Look first at the tyrosine that stands at the start of a helix near one end of our site. It belongs to the target, a HEAT repeat domain-containing protein from Euryarchaeota, and we approach it with a 65-residue minibinder. Every structure and verdict you will meet comes from computation, with no affinity ever measured.

Here is the target: MNGMLEESTGGNEQERWKAVSEMRRLGPQAVDYLIINLWDHDKMVRMAAVDALGSIGDPRAYEHLVSLIEDPDHDIRFACVNALGNLGDERATGPLKKACRDKNGYVRTIAAEILEKMLSAKKDSS

And here is the starting binder: MDPLEYLDLSNLTDEQRELVKKEAEKRMKAMERLRKKNSDITEEEVKQFFNFIVFKVELFIVELQ

A model of the two together, with the target as the first chain:
């Protein structure tokens, strides 16, 4: 893990989102690291972490991704809704209903689409 | 609107540039699809979502390397 990150000051801070994105290649081994980066002050770092966790699909990310439905940045909320859709956890129904009332039109629209897909999948499995 | 105008592609091979073009086109089509589903989406929101796509394509470029 250590060999993929740049050392030094300044530049590493400005490029942390790239390092976070690259950690996705480690799969489930990167999940705890990526979860920590969901709280970074830099939205680019948060976005990279959300994307990576959605791609990995490990259920450990669920509750942390749910908390990001209330992120102040609409891009993070949009990415979060997509990541929850990728995880496919049926517990997301409530959080997704909340996102259907988001003030941002793209967040509302994608949340409704993903919720519909989840409800359709639940019907098939019941 | 073309997300590729906002990205540095100079270090990519021709094959990689074609992959990036396809990714950008995919995301722009998705943006329009979502816009058509919800007439309440504003012009400001379209501009904001375009910037989001530029960043998502930039992430895709990182993944290629």
């Amino acid at each position: 893990m250590n060999g993929m990150l740049e050392e030094s000051t300044g530049g590493n801070e400005q490029e942390r989102w790239k390092a976070v994105s690259e950690m996705r290649r480690l799969g489930p081994q990167a999940v705890d690291y990526l979860i920590i980066n969901l709280w970074d002050h830099d939205k680019m770092v948060r976005m990279a972490a959300v994307d990576a966790l959605g791609s990995i699909g490990d259920p450990r990310a669920y509750e942390h991704l749910v908390s990001l439905i209330e992120d102040p940045d609409h891009d993070i909320r949009f990415a979060c809704v997509n990541a929850l859709g990728n995880l496919g956890d049926e517990r997301a129904t409530g959080p997704l209903k909340k996102a259907c009332r988001d003030k941002n039109g793209y967040v509302r629209t994608i949340a409704a689409e993903i919720l519909e897909k989840m409800l359709s999948a639940k019907k098939d499995s019941s | 609107m073309d997300p590729l105008e906002y990205l540095d592609l100079s270090n990519l091979t021709d094959e990689q540039r074609e992959l990036v073009k396809k990714e950008a086109e995919k995301r722009m089509k998705a943006m329009e699809r979502l816009r058509k589903k919800n007439s309440d989406i504003t012009e400001e929101e379209v501009k904001q979502f375009f910037n989001f796509i530029v960043f998502k394509v930039e992430l895709f470029i990182v993944e290629l390397q």

That tyrosine is Tyr106. Along with the target's Phe78, it meets both binder helices. The second helix then runs past the target's Met47 and Met44 toward Trp17, Arg24 and Arg25. Each design makes a few changes to the running best, initially the starting binder, and is compared with it. All changes are on the binder.

## Design 1: positions 33 and 49

For arginine 33 to histidine with phenylalanine 49 to tyrosine, the model reports greatly impaired binding. In the first helix, position 33 trades its salt bridge with the target's Glu113 for a hydrogen bond, and the binder's Lys37 loses contact with Thr109. Tyr49, in the second helix, still lies against the target's Phe78 and Tyr106. A lost charge pair or a poorly accommodated hydroxyl could be responsible.

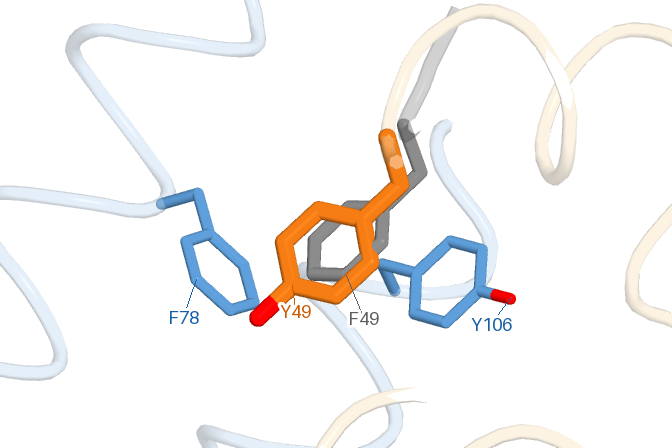
Phenylalanine 49 to tyrosine beside the target's Phe78 and Tyr106, with the old side chain gray, the new one orange and target residues blue. Here and below, any dashes link polar atoms that lie close in one sampled model; the text follows the consensus of the predictions, so the two can differ.

## Design 2: positions 55 and 59

Phenylalanine 55 to tyrosine with leucine 59 to methionine makes predicted binding stronger. Both sit in the second helix. Leu59 reaches only the target's Trp17, whereas flexible Met59 also covers Met44, Met47 and Ala48. Position 55 turns from Trp17 and Met47 toward Lys43, keeping Met44. Fuller coverage of this nonpolar patch plausibly outweighs the packing lost at the binder's Glu58 and Glu63. This becomes the running best.

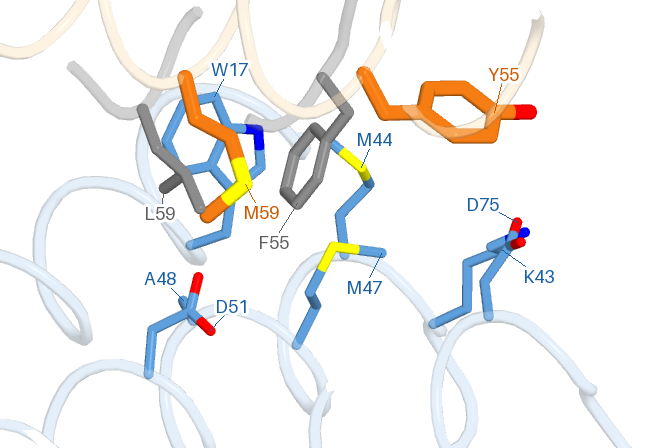
Leucine 59 to methionine and phenylalanine 55 to tyrosine, near the target's Trp17, Lys43, Met44, Met47 and Ala48.

## Design 3: positions 17, 48 and 59

With arginine 17 to lysine, glutamine 48 to asparagine and methionine 59 to leucine, predicted affinity falls. The binder's position 17 has no steady contact either way, and Asn48 still touches the target's His74. Leu59, however, retreats to Trp17 alone. That makes it the likeliest cause, even though the binder's Tyr55 picks up Met47 and Glu58 regains Trp17.

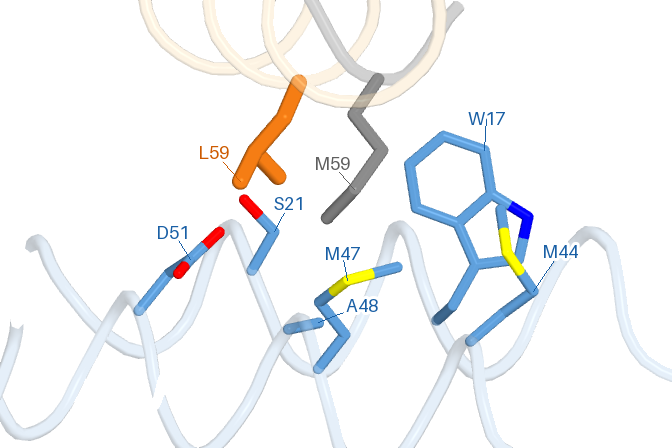
Methionine 59 to leucine among the target's Trp17, Met44, Met47 and Ala48.

## Design 4: positions 33, 37 and 45

The variant carrying arginine 33 to valine, lysine 37 to glutamate and glutamate 45 to alanine is predicted to bind far less tightly. The model cannot place it with confidence, so we reason from what is removed. Arg33 and Lys37 both pair with the target's Glu113, which a glutamate could repel. Glu45, early in the second helix, hydrogen-bonds to the backbone of the target's Gly105 and touches Asn104 and Tyr106. Alanine cannot make that side-chain bond.

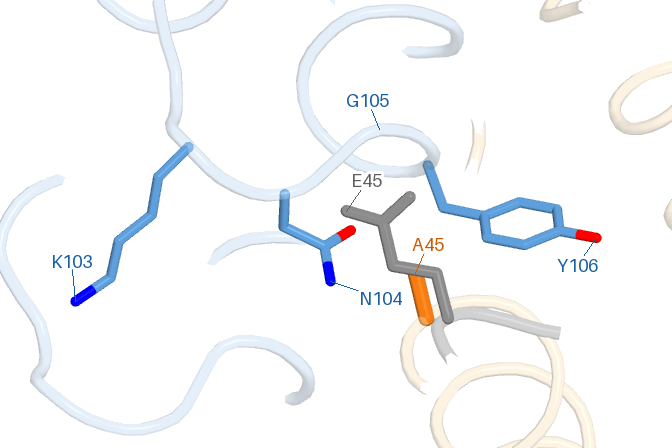
Glutamate 45 to alanine, overlaid on the earlier pose beside the target's Asn104, Gly105 and Tyr106.

## Design 5: positions 40 and 45

The computed outcome for aspartate 40 to isoleucine with glutamate 45 to glutamine is a large loss. No reliable binding geometry emerges. Asp40, in the binder's loop, only grazes the target's Arg108. Glutamine keeps the length of Glu45 but drops its charge, which may matter because backbone NH groups at the start of a helix welcome a carboxylate.

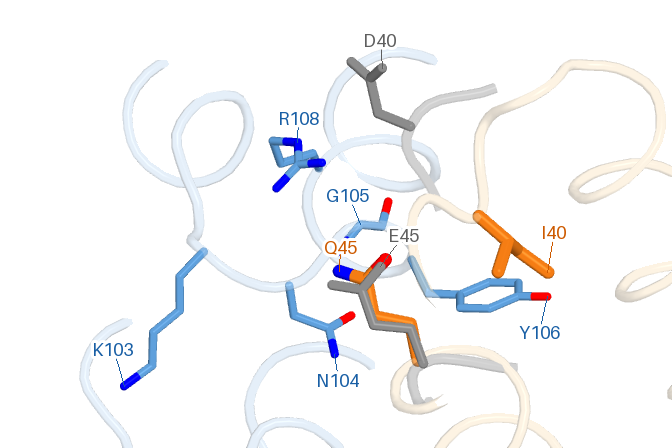
Glutamate 45 to glutamine and aspartate 40 to isoleucine, overlaid on the earlier pose near the target's Gly105, Tyr106 and Arg108.

## Design 6: positions 45 and 48

Glutamate 45 to arginine with glutamine 48 to alanine severely hinders modelled binding. Again the placement is uncertain. Arginine offers hydrogen-bond donors where the target's Gly105 backbone appears to want an acceptor, and alanine removes most of the side chain that rests against His74.

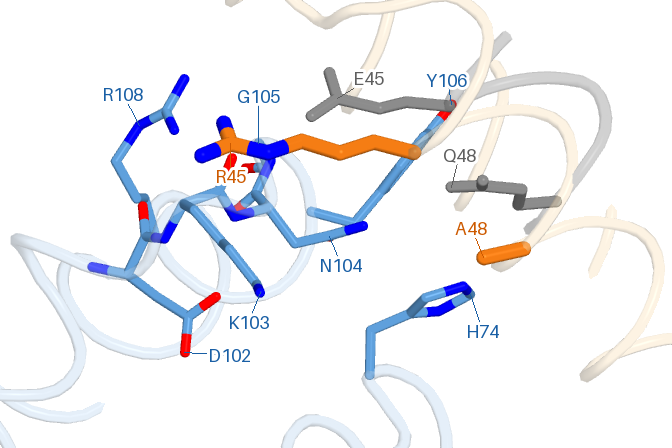
Glutamate 45 to arginine and glutamine 48 to alanine, overlaid on the earlier pose near the target's His74, Gly105 and Tyr106.

## Design 7: positions 52 and 55

For phenylalanine 52 to tyrosine with tyrosine 55 to aspartate, the model reports improved binding. Midway along the second helix, Tyr52 keeps the ring's contacts with the target's Met47, Asp75 and Phe78. Asp55 holds Met44, gives up Lys43 and sits near the like charge of Asp75, while the binder's Glu58 regains Trp17. These contacts don't readily explain the gain. Both changes enter the running best.

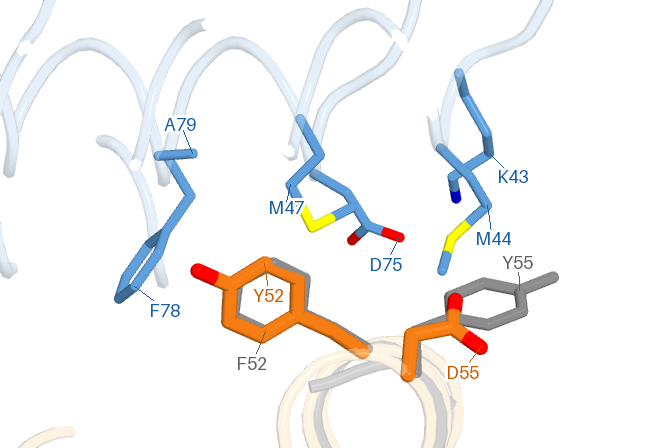
Phenylalanine 52 to tyrosine and tyrosine 55 to aspartate, with the target's Met44, Met47, Asp75 and Phe78.

## Design 8: positions 34 and 63

Leucine 34 to glutamine with glutamate 63 to tyrosine makes predicted binding weaker. Leu34, in the first helix, nestles among the target's Phe78, Tyr106, Thr109 and Ile110. Polar glutamine lets go of Ile110, and the binder's Arg33 loses its salt bridge, although Asn38 gains a bond to the Gly105 backbone. Tyr63 merely brushes the target's Arg24, giving up the glutamate's salt bridge there and its bonds to Ser21 and Arg25. Either change could be costly.

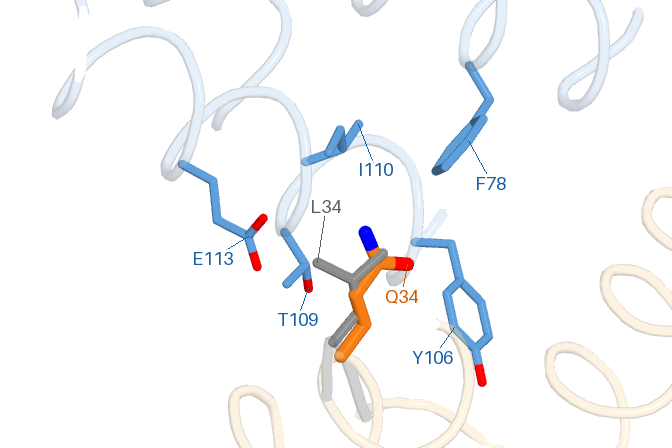
Leucine 34 to glutamine among the target's Phe78, Tyr106, Thr109 and Ile110.

## Design 9: positions 41, 45 and 63

With isoleucine 41 to tyrosine, glutamate 45 to glutamine and glutamate 63 to glutamine, predicted affinity falls steeply. The model settles on no trustworthy arrangement. Ile41 fits from the loop against the target's Gly105 and Tyr106, where a ring may be too bulky. The glutamines also remove the charges facing Gly105 and Arg24.

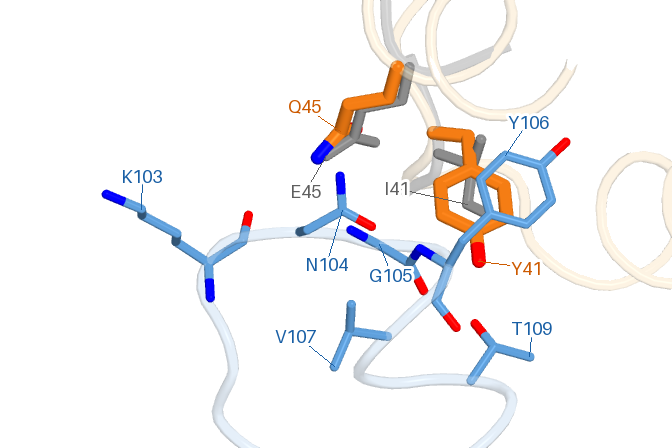
Isoleucine 41 to tyrosine and glutamate 45 to glutamine, overlaid on the earlier pose beside the target's Gly105 and Tyr106.

## Design 10: positions 31 and 52

The variant with methionine 31 to tyrosine and tyrosine 52 to valine is expected to bind far less tightly. Tyr31, in the first helix, adds the target's Phe78 to its Tyr106 contact. But short Val52 retains only Asp75, abandoning Met47 and Phe78, and the binder's Glu63 loses its backbone bond to Arg25. A gap in the middle of the interface is a reasonable explanation.

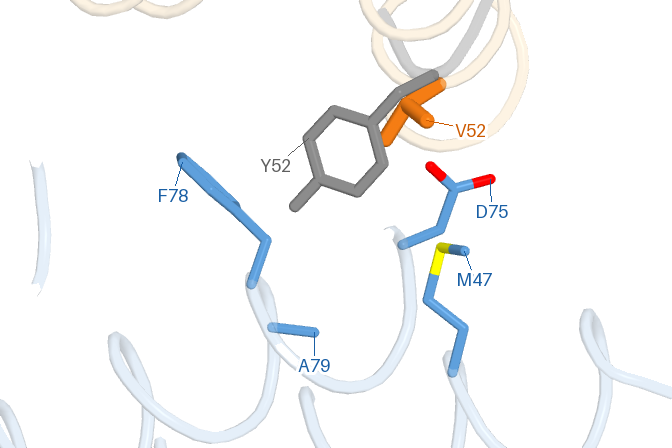
Tyrosine 52 to valine beside the target's Met47, Asp75, Phe78 and Ala79.

## Design 11: positions 35, 52 and 63

The computed outcome for arginine 35 to methionine, tyrosine 52 to glycine and glutamate 63 to aspartate is a heavy loss. We have no dependable structure to inspect. Arg35 hardly meets the target's Tyr106, so suspicion falls elsewhere. Glycine removes the central ring and tends to destabilize a helix, while aspartate shortens the reach toward the target's Ser21 and Arg24.

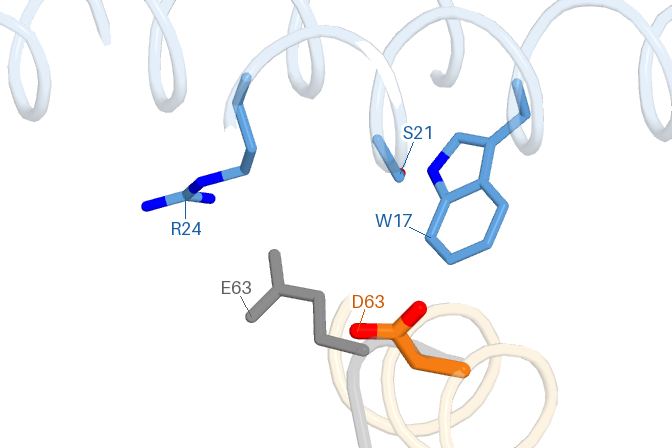
Glutamate 63 to aspartate near the target's Trp17, Ser21 and Arg24.

## Design 12: positions 33 and 45

Arginine 33 to asparagine with glutamate 45 to serine greatly hinders predicted binding. The binder's position is left unresolved. Both replacements are short and neutral, so the salt bridge to the target's Glu113 is impossible and the Gly105 backbone is probably out of reach.

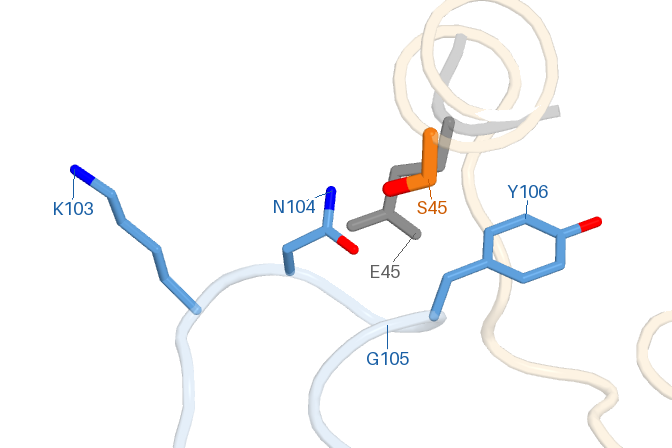
Glutamate 45 to serine, overlaid on the earlier pose beside the target's Asn104, Gly105 and Tyr106.

## Design 13: positions 45 and 49

For glutamate 45 to tyrosine with phenylalanine 49 to tyrosine, the model reports badly impaired binding. It finds no convincing fit. A bulky, neutral ring replaces the carboxylate at the target's Gly105, and a hydroxyl is added beside Phe78 and Tyr106. Notice that every replacement of Glu45 so far has this result, though always in company with another change.

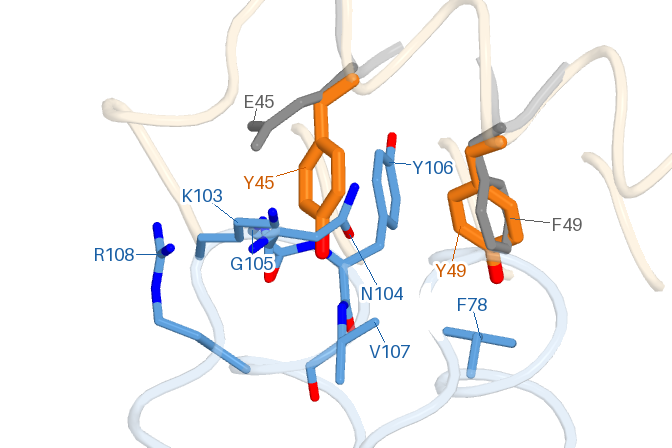
Glutamate 45 to tyrosine and phenylalanine 49 to tyrosine, overlaid on the earlier pose near the target's Phe78, Gly105 and Tyr106.

## Design 14: positions 38 and 55

Asparagine 38 to serine with aspartate 55 to phenylalanine makes predicted binding weaker. In the loop, serine loses the asparagine's hydrogen bond to the target's Thr109, although the binder's Asp40 gains a salt bridge to Arg108. Phe55 touches the target's Met44 and Met47, but the binder's Met59 loses Met44. Perhaps the two compete for that patch, or perhaps the missing hydrogen bond is enough.

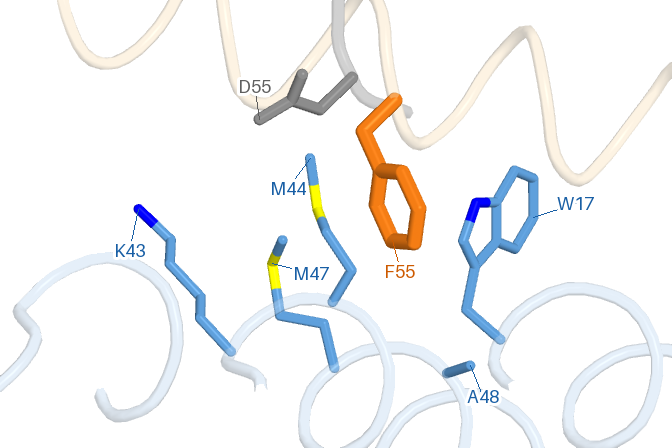
Aspartate 55 to phenylalanine near the target's Trp17, Met44 and Met47.

## Design 15: positions 56, 59 and 63

With lysine 56 to methionine, methionine 59 to isoleucine and glutamate 63 to tyrosine, predicted affinity rises. Met56 lies against the target's Met47 and Asp51, and the binder's Arg27 takes over the lysine's salt bridge to Asp51. Ile59 keeps the whole nonpolar patch and adds a backbone hydrogen bond with Ser21. Tyr63 gives up a salt bridge but rests along Arg24 and Arg25, with backbone bonds to Ser21 and Arg25.

The binder's Tyr52 and Val62 also gain contacts, and Asp55 is no longer close to the target's Asp75, suggesting that the helix seats better as a whole. The same Tyr63 makes little contact in design 8, so its fit seems to depend on its neighbors. All three changes join the running best.

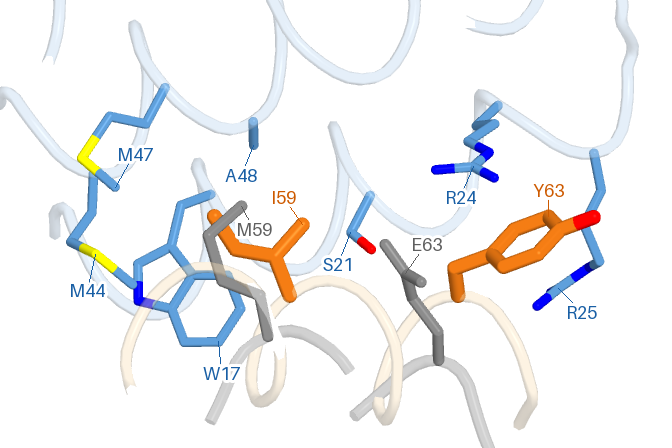
Methionine 59 to isoleucine and glutamate 63 to tyrosine, with the target's Trp17, Ser21, Arg24, Arg25, Met44 and Met47.

## Design 16: positions 46, 48 and 58

The variant with valine 46 to threonine, glutamine 48 to aspartate and glutamate 58 to lysine is predicted to bind about as tightly as the running best. Threonine's hydroxyl turns a glancing contact with the target's Tyr106 into a hydrogen bond. Meanwhile Asp48 loses the glutamine's bond to His74, and Lys58 scarcely reaches Trp17. These effects may cancel, or each may be small. The running best stands.

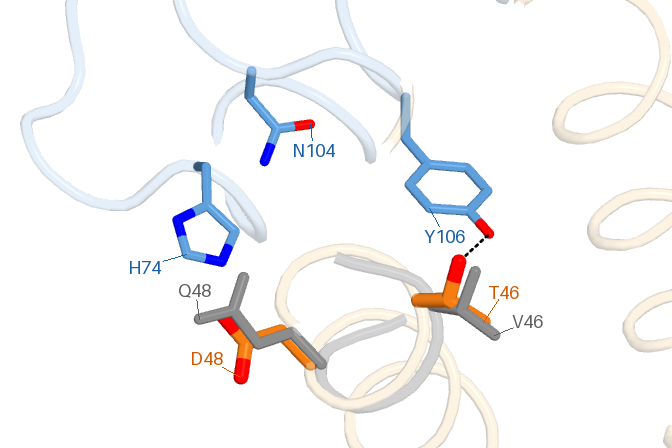
Glutamine 48 to aspartate and valine 46 to threonine, beside the target's His74, Asn104 and Tyr106.

## Design 17: positions 33, 41 and 65

The computed outcome for arginine 33 to asparagine, isoleucine 41 to leucine and glutamine 65 to tryptophan is a large loss. Leu41 keeps the target's Gly105 and Tyr106, the binder's Arg35 gains Tyr106, and terminal position 65 only skims Arg25 either way. The clearest casualty, and so the likeliest cause, is the salt bridge from position 33 to Glu113.

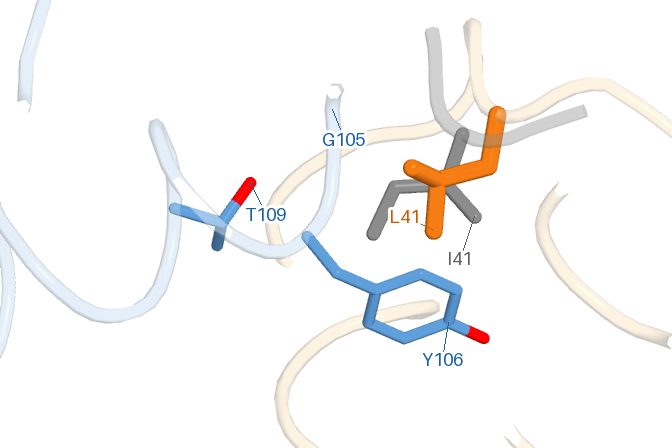
Isoleucine 41 to leucine beside the target's Gly105, Tyr106 and Thr109.

## What this target wants

The overall best is design 15, with a confidently modelled interface and far better predicted binding than the start. It carries Tyr52, Asp55, Met56, Ile59 and Tyr63.

Its sequence is: MDPLEYLDLSNLTDEQRELVKKEAEKRMKAMERLRKKNSDITEEEVKQFFNYIVDMVEIFIVYLQ

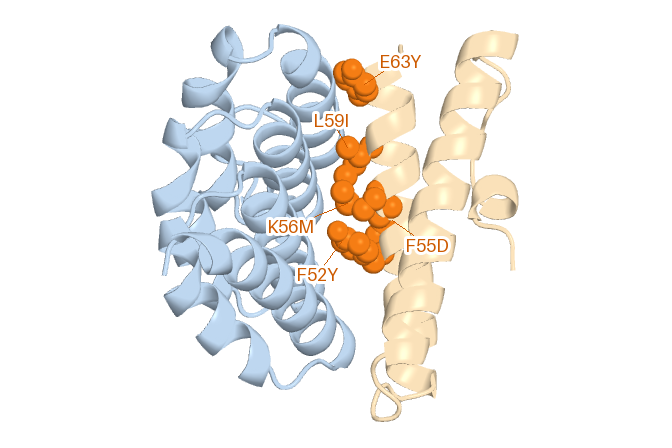
The final complex, with the target pale blue, the binder pale orange and side chains that differ from the start as orange spheres.

Since changes always come in groups, our lessons about single positions are inferences. Around the target's Tyr106, the predictions favor the original binder residues: Glu45 accepting a hydrogen bond from the Gly105 backbone, Asn38 bonding to Thr109, and nonpolar Leu34, Ile41 and Phe49 supplying the packing. They also favor keeping Arg33 and Lys37 positive opposite Glu113.

Along the second helix, they favor an aromatic ring at 52 bridging the target's Met47 and Phe78, and isoleucine or methionine at 59 covering Trp17, Met44, Met47 and Ala48. Position 55 needs no ring. Tyr63 suits Arg24 and Arg25 when accompanied by Met56 and Ile59, while positions 46, 48 and 58 show some tolerance.

The designs predicted to fare worst replace Glu45 or Arg33, shrink position 52, or put tyrosine at 49, so those are the changes to avoid.